Fitting an antibody to poplar plastocyanin

A surface that mixes carboxylates, exposed backbone and a few nonpolar side chains poses a chemical problem: a binder must replace the water around the polar groups with suitable partners while also matching the shape beneath. Here that surface belongs to the plastocyanin-like domain of chloroplastic plastocyanin B from Populus nigra, and the binder is an antibody Fv.

Target sequence: VDVLLGADDGSLAFVPSEFSVPAGEKIVFKNNAGFPHNVLFDEDAVPSGVDVSKISMSEEDLLNAKGETFEVALSDKGEYTFYCSPHQGAGMVGKVIVN

Starting design: VH: EVQLVESGGGLVQPGGSLRLSCAASGFDFDRSRMNWVRQAPGKGLEWVGEIKSQARKYTTHYAESVKGRFTISRDDSKNSLYLQMNSLKTEDTAVYYCARLRRPRLGRGRRRRVFDPWGQGTTVTVSS VL: DIVMTQTPLSLSVTPGQPASISCKSSQSVENRWGYIYLNWVLQKPGQSPQRLIYEASIRASGVPDRFSGSGSGTDFTLKISRVEAEDVGVYYCMQQRSLPTFGQGTKLEIK

Co-folded model of the target and the binder:
């Protein structure tokens, strides 16, 4: 599953912002517009037992150029919230449901 | 009702050890970051350390003044936070509070950081 | 560690008069994206600490609007527009941008 970081119109959003994937399927976050961006999973909004440090960029890591990627596979079923640290205040937050 | 209750304080000699407990109720303890803060008699508040949730691998951090002597741990099945204090010094004499780091999200915005609630404290006296 | 310095350390105020407390940090408590990690905490006599203001200017639930906070970067102020007897206690600023640290506290008394 491919997810854009920043919409084509420059909006600070994940595209898509909500989606489903099978457990273990690779998610590719691709830097598109309005960067810098990163991807962190919200420790208050992940399935029980998930280690967010293994699936998140560090807060200081950034994707700075168009086309840079961050890839992750989520093995635990359930609902995950993720966000972009620099743009969280602008509402750059997403959700993935792992089946 | 959200509540934190500390226990285990007492009188101990320099060089001794003491284990404090903090019982949590009324919130999702296993998803919460927890902290210890102390207050020496007649003095201000001093952060002692933190322990993060399982989602952050229970990572701990300590103030320099206690590093190497104090260990924070937790038991999520018992909703309990612990502070193991070793090699105690007279300057460790204080009321010890536990506090939850609350991270509310305002609307669609970012999560904040605030200590809420605080426990009522337990007194540790380190004296010959 | 970020050092937090409060002034004054003690205030004695006639009821109905204003009070102002300054808090300065040794480094910015505002992160690179403009998020401010500056809180104010009140400890009333004989009680545990309680939240007052977070993010420099946002009143916690139940805090009267006579309390206001302002500031950015390294310089912050807490104001009480009209001090009341229930406001007695010690006011701490604290930062949570990094490992938490507190100011020395400002004791507010009624005279």
């Amino acid at each position: 599953v491919d997810v854009l970081l920043g919409a084509d119109d420059g909006s600070l959003a994940f595209v898509p912002s909500e989606f489903s994937v099978p457990a273990g399927e690779k998610i590719v976050f691709k830097n598109n517009a309005g960067f810098p961006h990163n991807v962190l999973f919200d420790e208050d909004a992940v399935p029980s037992g998930v280690d967010v440090s293994k699936i998140s960029m560090s807060e200081e890591d950034l994707l700075n150029a168009k086309g840079e990627t961050f890839e992750v596979a989520l093995s635990d079923k359930g609902e995950y919230t993720f966000y972009c640290s620099p743009h969280q205040g602008a509402g750059m937050v997403g959700k993935v449901i792992v089946n | 009702e959200v509540q934190l209750v500390e226990s285990g304080g007492g009188l101990v000699q320099p060089g001794g050890s003491l284990r404090l407990s903090c019982a949590a109720s009324g919130f999702d303890f296993d998803r919460s970051r927890m902290n210890w803060v102390r207050q020496a008699p007649g003095k201000g508040l001093e952060w002692v350390g933190e322990i993060k949730s399982q989602a952050r691998k229970y990572t701990t951090h300590y103030a320099e003044s206690v590093k190497g002597r104090f260990t924070i741990s937790r038991d999520d099945s018992k909703n309990s936070l612990y502070l193991q204090m070793n090699s105690l010094k007279t300057e460790d004499t204080a009321v010890y509070y536990c506090a939850r780091l609350r991270r509310p999200r305002l609307g669609r915005g970012r999560r904040r950081r605030v200590f809420d609630p605080w426990g009522q404290g337990t007194t540790v006296t380190v004296s010959s | 560690d970020i050092v937090m310095t409060q002034t004054p350390l003690s205030l004695s105020v006639t009821p109905g008069q204003p009070a102002s407390i300054s808090c300065k940090s040794s480094q910015s408590v505002e992160n690179r994206w403009g998020y401010i990690y500056l809180n104010w905490v009140l400890q009333k006599p004989g009680q545990s600490p309680q939240r007052l203001i977070y993010e420099a200017s946002i009143r916690a639930s139940g805090v009267p609007d006579r309390f206001s906070g302002s500031g950015s970067g390294t310089d912050f102020t807490l104001k009480i527009s009209r001090v009341e007897a229930e406001d007695v206690g010690v006011y701490y600023c604290m930062q949570q941008r990094s490992l938490p640290t507190f100011g020395q506290g400002t004791k507010l008394e009624i005279k």

All structures and binding outcomes here are predictions from computer-built interfaces, not measurements. Binder residues are marked VH or VL, and unmarked residues belong to the target. Numbering runs sequentially along each chain rather than following an antibody scheme. Each mutation is made in the working design, the best one so far.

Problem: The starting design has no reliable placement on the target, so VH R111 in CDR-H3 has no assignable partners. What does VH R111→H do?

Solution: The modelled interface stays just as poor, and the start remains the working design. The placement is still uncertain, leaving no contacts to interpret.

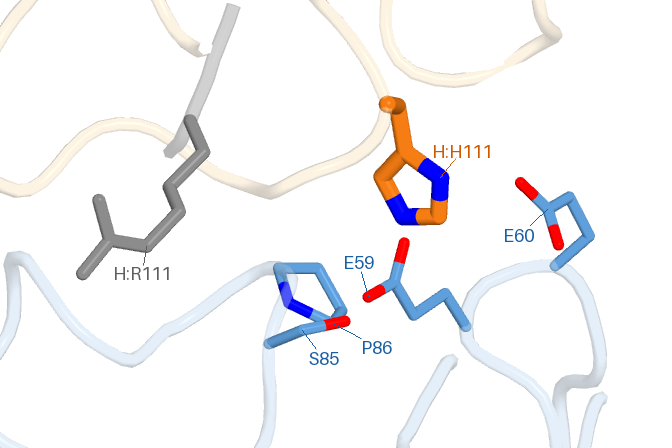
VH R111→H near E59, E60, S85 and P86, with the old binder overlaid on the new pose, the old side chain gray, the new orange and target residues blue. Dashes in these pictures mark polar contacts in a single prediction; only those that persist from model to model count as bonds in the text.

Problem: Neighboring VH R110 likewise has no defined contacts. What follows from VH R110→L?

Solution: The modelled interface improves greatly, and the mutation is kept. VH L110 rests against Y83 and V93, and its backbone hydrogen-bonds to that of Q88. Leucine probably suits this nonpolar patch better than charged arginine, helping to anchor the loop.

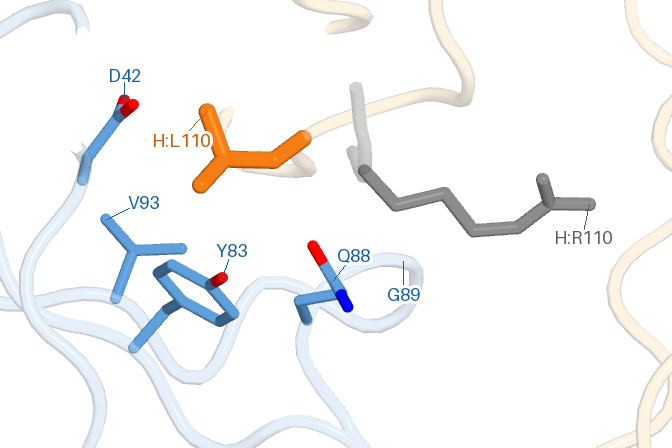
VH R110→L with D42, Y83, Q88, G89 and V93.

Problem: VH K57 in CDR-H2 lies against D51. How does VH K57→H fare?

Solution: Little changes overall, so lysine stays. Histidine keeps the contact and adds a hydrogen bond to D51, but the backbone bond between VH A55 and V52 disappears. Gain and loss may cancel.

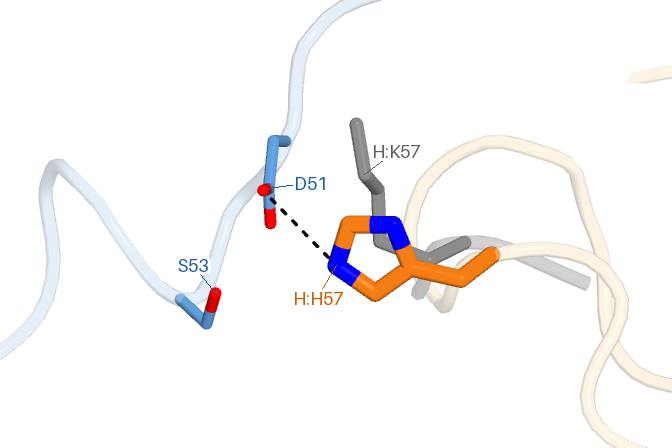
VH K57→H beside D51 and S53.

Problem: VH A55 in CDR-H2 touches E43 and V52 and shares a backbone hydrogen bond with the latter. What happens with VH A55→W?

Solution: The modelled interface deteriorates sharply, and alanine is retained. Tryptophan contacts E43, V50, D51 and V52, but the backbone bond is gone, VH R56 loses its packing against E43 and V52, and VH R31 changes partners. The bulky ring seems to prevent the loop's close approach.

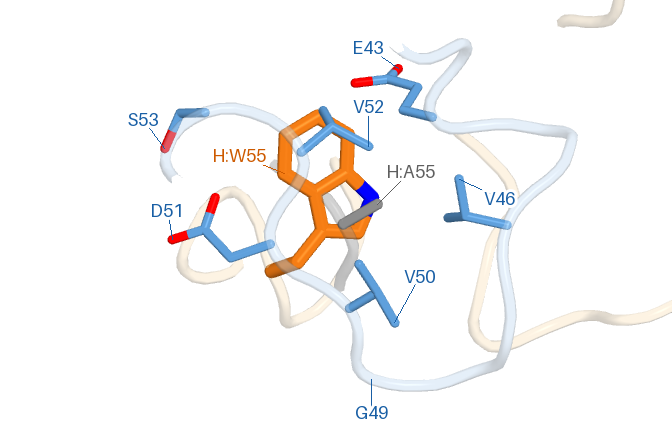
VH A55→W among E43, V50, D51 and V52.

Problem: VH K52, also in CDR-H2, makes no consistent contact with the target. Does VH K52→R matter?

Solution: Yes, the modelled interface improves, and arginine joins the working design. It forms a salt bridge with E43, while VH R33 gives up its own. The longer side chain and broad guanidinium group probably reach this carboxylate more readily than lysine can.

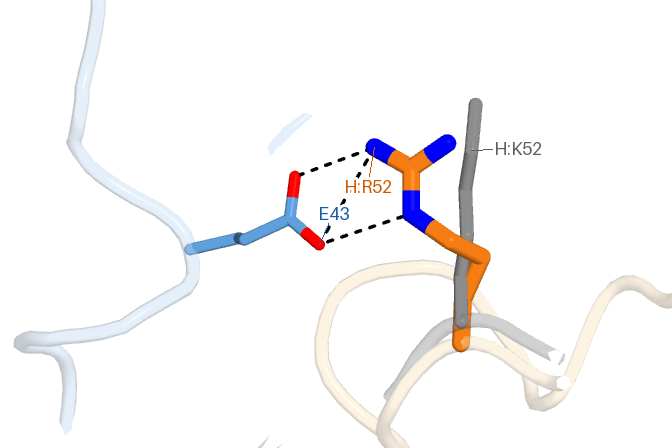
VH K52→R with E43.

Problem: VH R31 in CDR-H1 meets D44 and hydrogen-bonds to the V46 backbone. What is the effect of VH R31→K?

Solution: The modelled interface holds about level, and the mutation is set aside. Lysine makes the same contacts, and VH R33 regains its bridge to E43. Either basic residue appears to serve here.

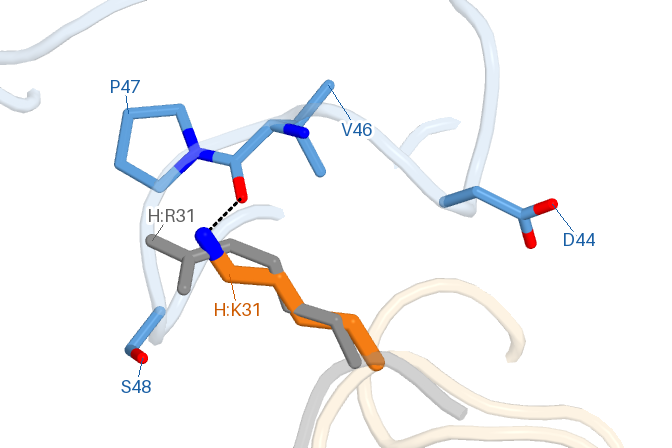
VH R31→K near D44, V46, P47 and S48.

Problem: VH K57 still rests on D51. How does the design respond to VH K57→Y?

Solution: A large deterioration of the modelled interface leaves lysine in place. Tyrosine touches and hydrogen-bonds to D51, but despite gains elsewhere, VH Q54 loses its bond to G49, and VH R31 and VH R33 lose packing against D44 and E43. Since histidine, usually neutral, is tolerated, the larger ring is a likelier cause than the lost charge.

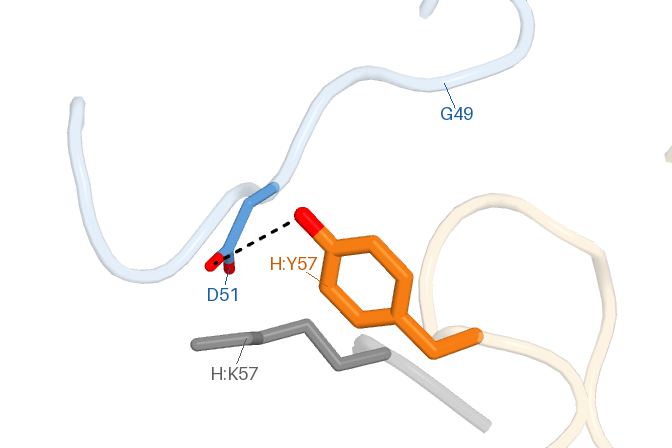
VH K57→Y beside G49 and D51.

Problem: VH G109 in CDR-H3 only grazes Q88, G89 and G91. What comes of VH G109→A?

Solution: The result is essentially even, and glycine remains. Alanine settles against G89, while VH R103 trades its salt bridge with D42 for a hydrogen bond to Q88. Such rearrangements may offset the added packing.

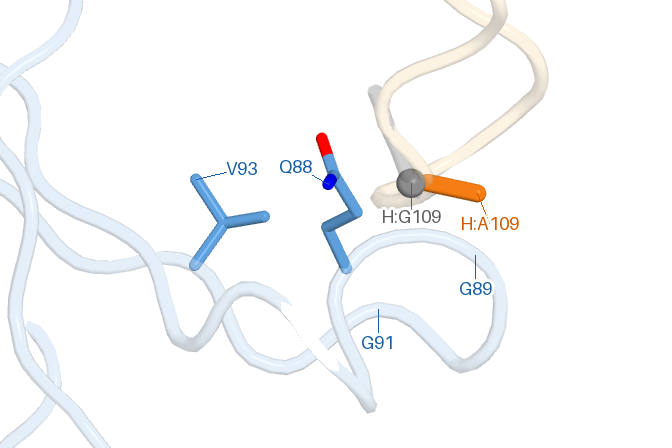
VH G109→A with Q88, G89, G91 and V93.

Problem: VL Y35 in CDR-L1 lies against P86, Q88 and G89 and hydrogen-bonds to their backbone. What does VL Y35→I change?

Solution: The modelled interface deteriorates greatly, so tyrosine stays. Isoleucine merely brushes S85 and Q88, and the bridge from VH R103 to D42 is lost. A shorter hydrocarbon apparently cannot replace the ring and its hydroxyl.

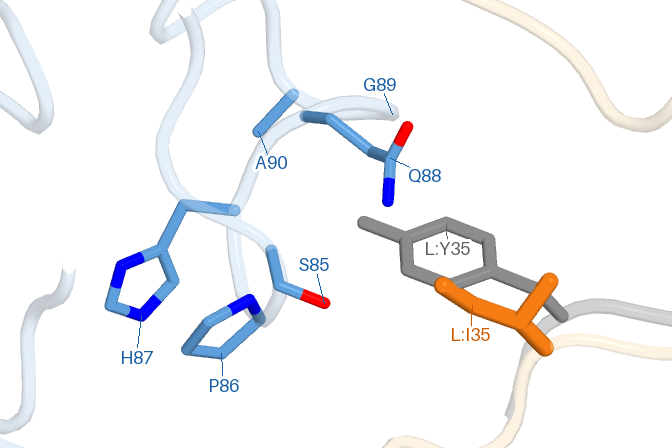
VL Y35→I beside the stretch from S85 to A90.

Problem: VH A55 now touches E43 and retains its backbone bond with V52. Where does VH A55→S lead?

Solution: With the modelled interface about unchanged, the working design keeps alanine. Serine preserves both interactions and adds a hydrogen bond to the E43 backbone. Taken with the tryptophan result, this suggests that small size matters more here than polarity.

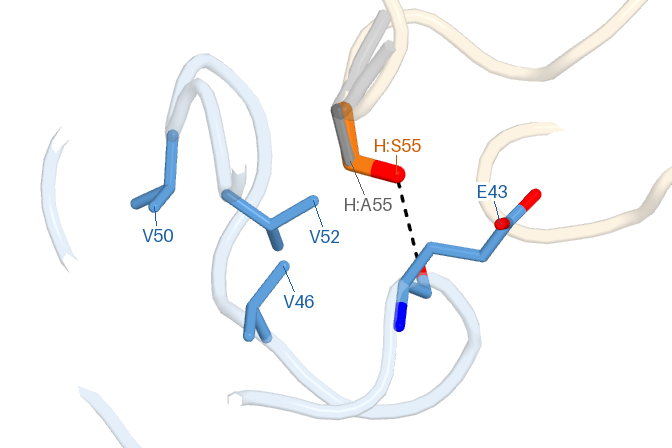
VH A55→S among E43, V46, V50 and V52.

Problem: VL Y35 engages P86, Q88 and G89 through packing and hydrogen bonds. What about VL Y35→N?

Solution: This design is dropped because its modelled interface deteriorates severely. Asparagine makes only glancing contact with S85, and VH R103 again loses its bridge to D42. Neither a polar nor a nonpolar replacement suffices, so tyrosine's combination of reach, flat surface and hydroxyl is probably what counts.

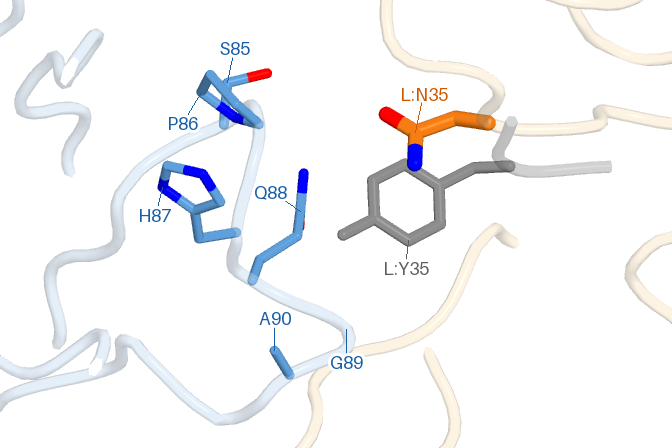
VL Y35→N with S85, P86, H87, Q88, G89 and A90.

Problem: VL W33 in CDR-L1 sits against L62 and P86. How does VL W33→V compare?

Solution: The modelled interface deteriorates by a wide margin, and tryptophan is kept. Valine touches the same residues, so its partners alone do not explain the result. It may cover them less fully and let the binder shift, consistent with VH R112 losing its hold on Q88.

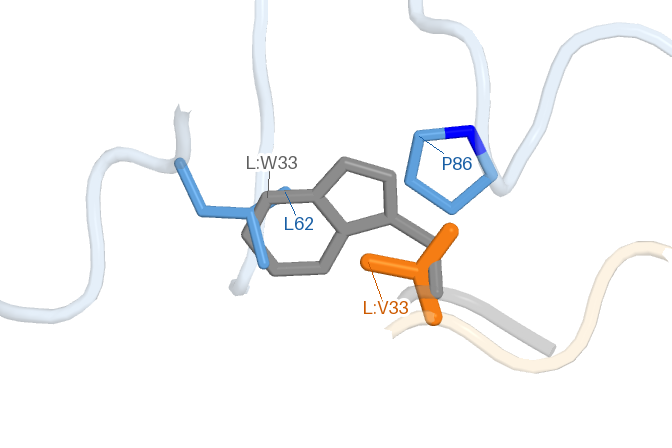
VL W33→V near L62 and P86, with the old binder overlaid on the new pose.

Problem: VH R33 in CDR-H1 leans on E43. What results from VH R33→N?

Solution: A steep deterioration of the modelled interface means arginine stays. The binder can no longer be placed reliably, so no new contacts can be read. A long, positive side chain may be needed beside E43 even without a steady salt bridge.

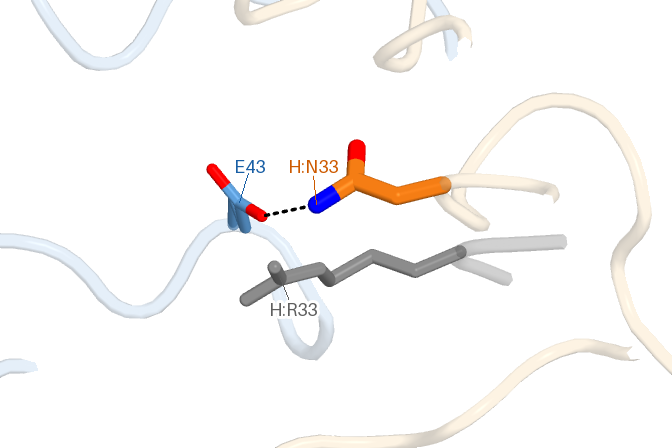
VH R33→N with E43.

Problem: VH Q54 in CDR-H2 touches G49 and hydrogen-bonds to its backbone. What does VH Q54→T bring?

Solution: The modelled interface improves slightly, and threonine is carried forward. The G49 contacts persist, and VH R33 recovers its bridge to E43. That bridge also returns in designs that gain nothing, so the cause is unclear, though threonine may cost less flexibility on binding.

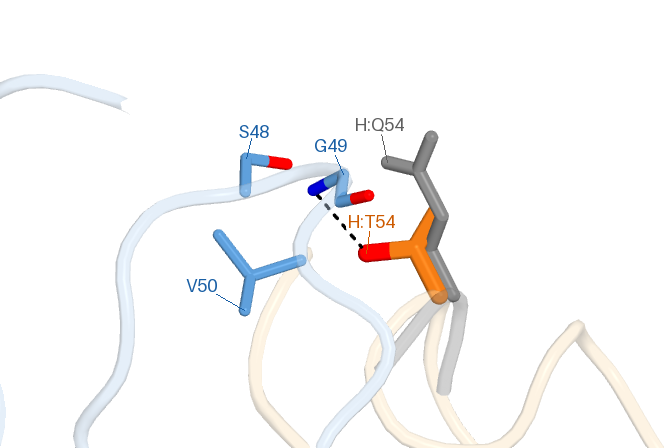
VH Q54→T beside S48, G49 and V50.

Problem: With VH T54 in place, VH G109 lightly touches Q88, G89, G91 and V93. How does VH G109→A fare in this setting?

Solution: Here the modelled interface deteriorates slightly, and glycine is retained. Alanine again meets G89 and its loop gains hydrogen bonds, but VH R103 loses its bridge to D42 and VH T54 its packing against G49. In both settings, the methyl group seems to redistribute contacts without a net benefit.

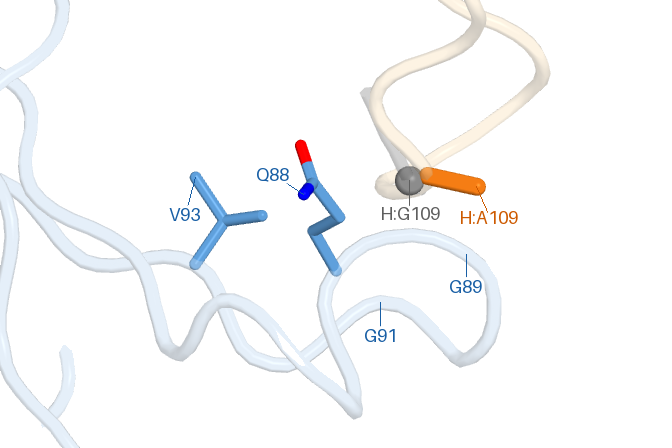
VH G109→A near Q88, G89, G91 and V93.

The best design overall is VH R110→L + VH K52→R + VH Q54→T, whose interface is confidently modelled and greatly improved over the start.

Final design: VH: EVQLVESGGGLVQPGGSLRLSCAASGFDFDRSRMNWVRQAPGKGLEWVGEIRSTARKYTTHYAESVKGRFTISRDDSKNSLYLQMNSLKTEDTAVYYCARLRRPRLGRGLRRRVFDPWGQGTTVTVSS VL: DIVMTQTPLSLSVTPGQPASISCKSSQSVENRWGYIYLNWVLQKPGQSPQRLIYEASIRASGVPDRFSGSGSGTDFTLKISRVEAEDVGVYYCMQQRSLPTFGQGTKLEIK

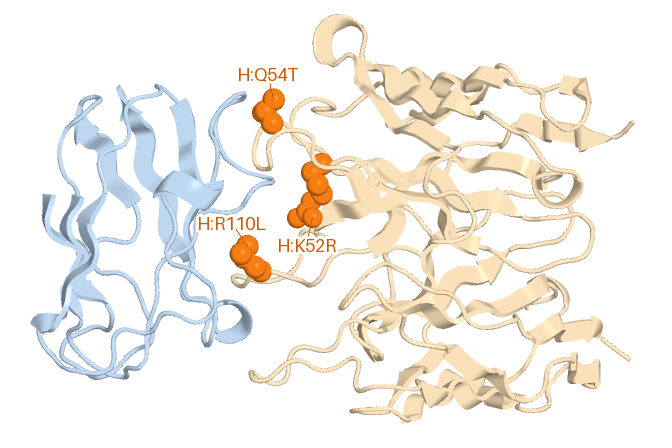
The whole final complex, with the target pale blue, the binder pale orange and the side chains that differ from the start as orange spheres.

The predictions favor a binder that pairs nonpolar anchors with well-placed positive charge. The anchors are leucine at VH 110 against Y83 and V93, tryptophan at VL 33 over L62 and P86, and tyrosine at VL 35 along the backbone of P86, Q88 and G89. The charge comes from arginines: VH R33, VH R52 and VH R56 surround E43, VH R103 meets D42, and VH R113 bridges to D42 and D44, although only the first two are tested by mutation.

In CDR-H2, the predictions favor alanine or serine at VH 55 and, slightly, threonine at VH 54. They argue against tryptophan at VH 55, tyrosine at VH 57, arginine at VH 110, asparagine at VH 33, and smaller replacements for either VL aromatic anchor.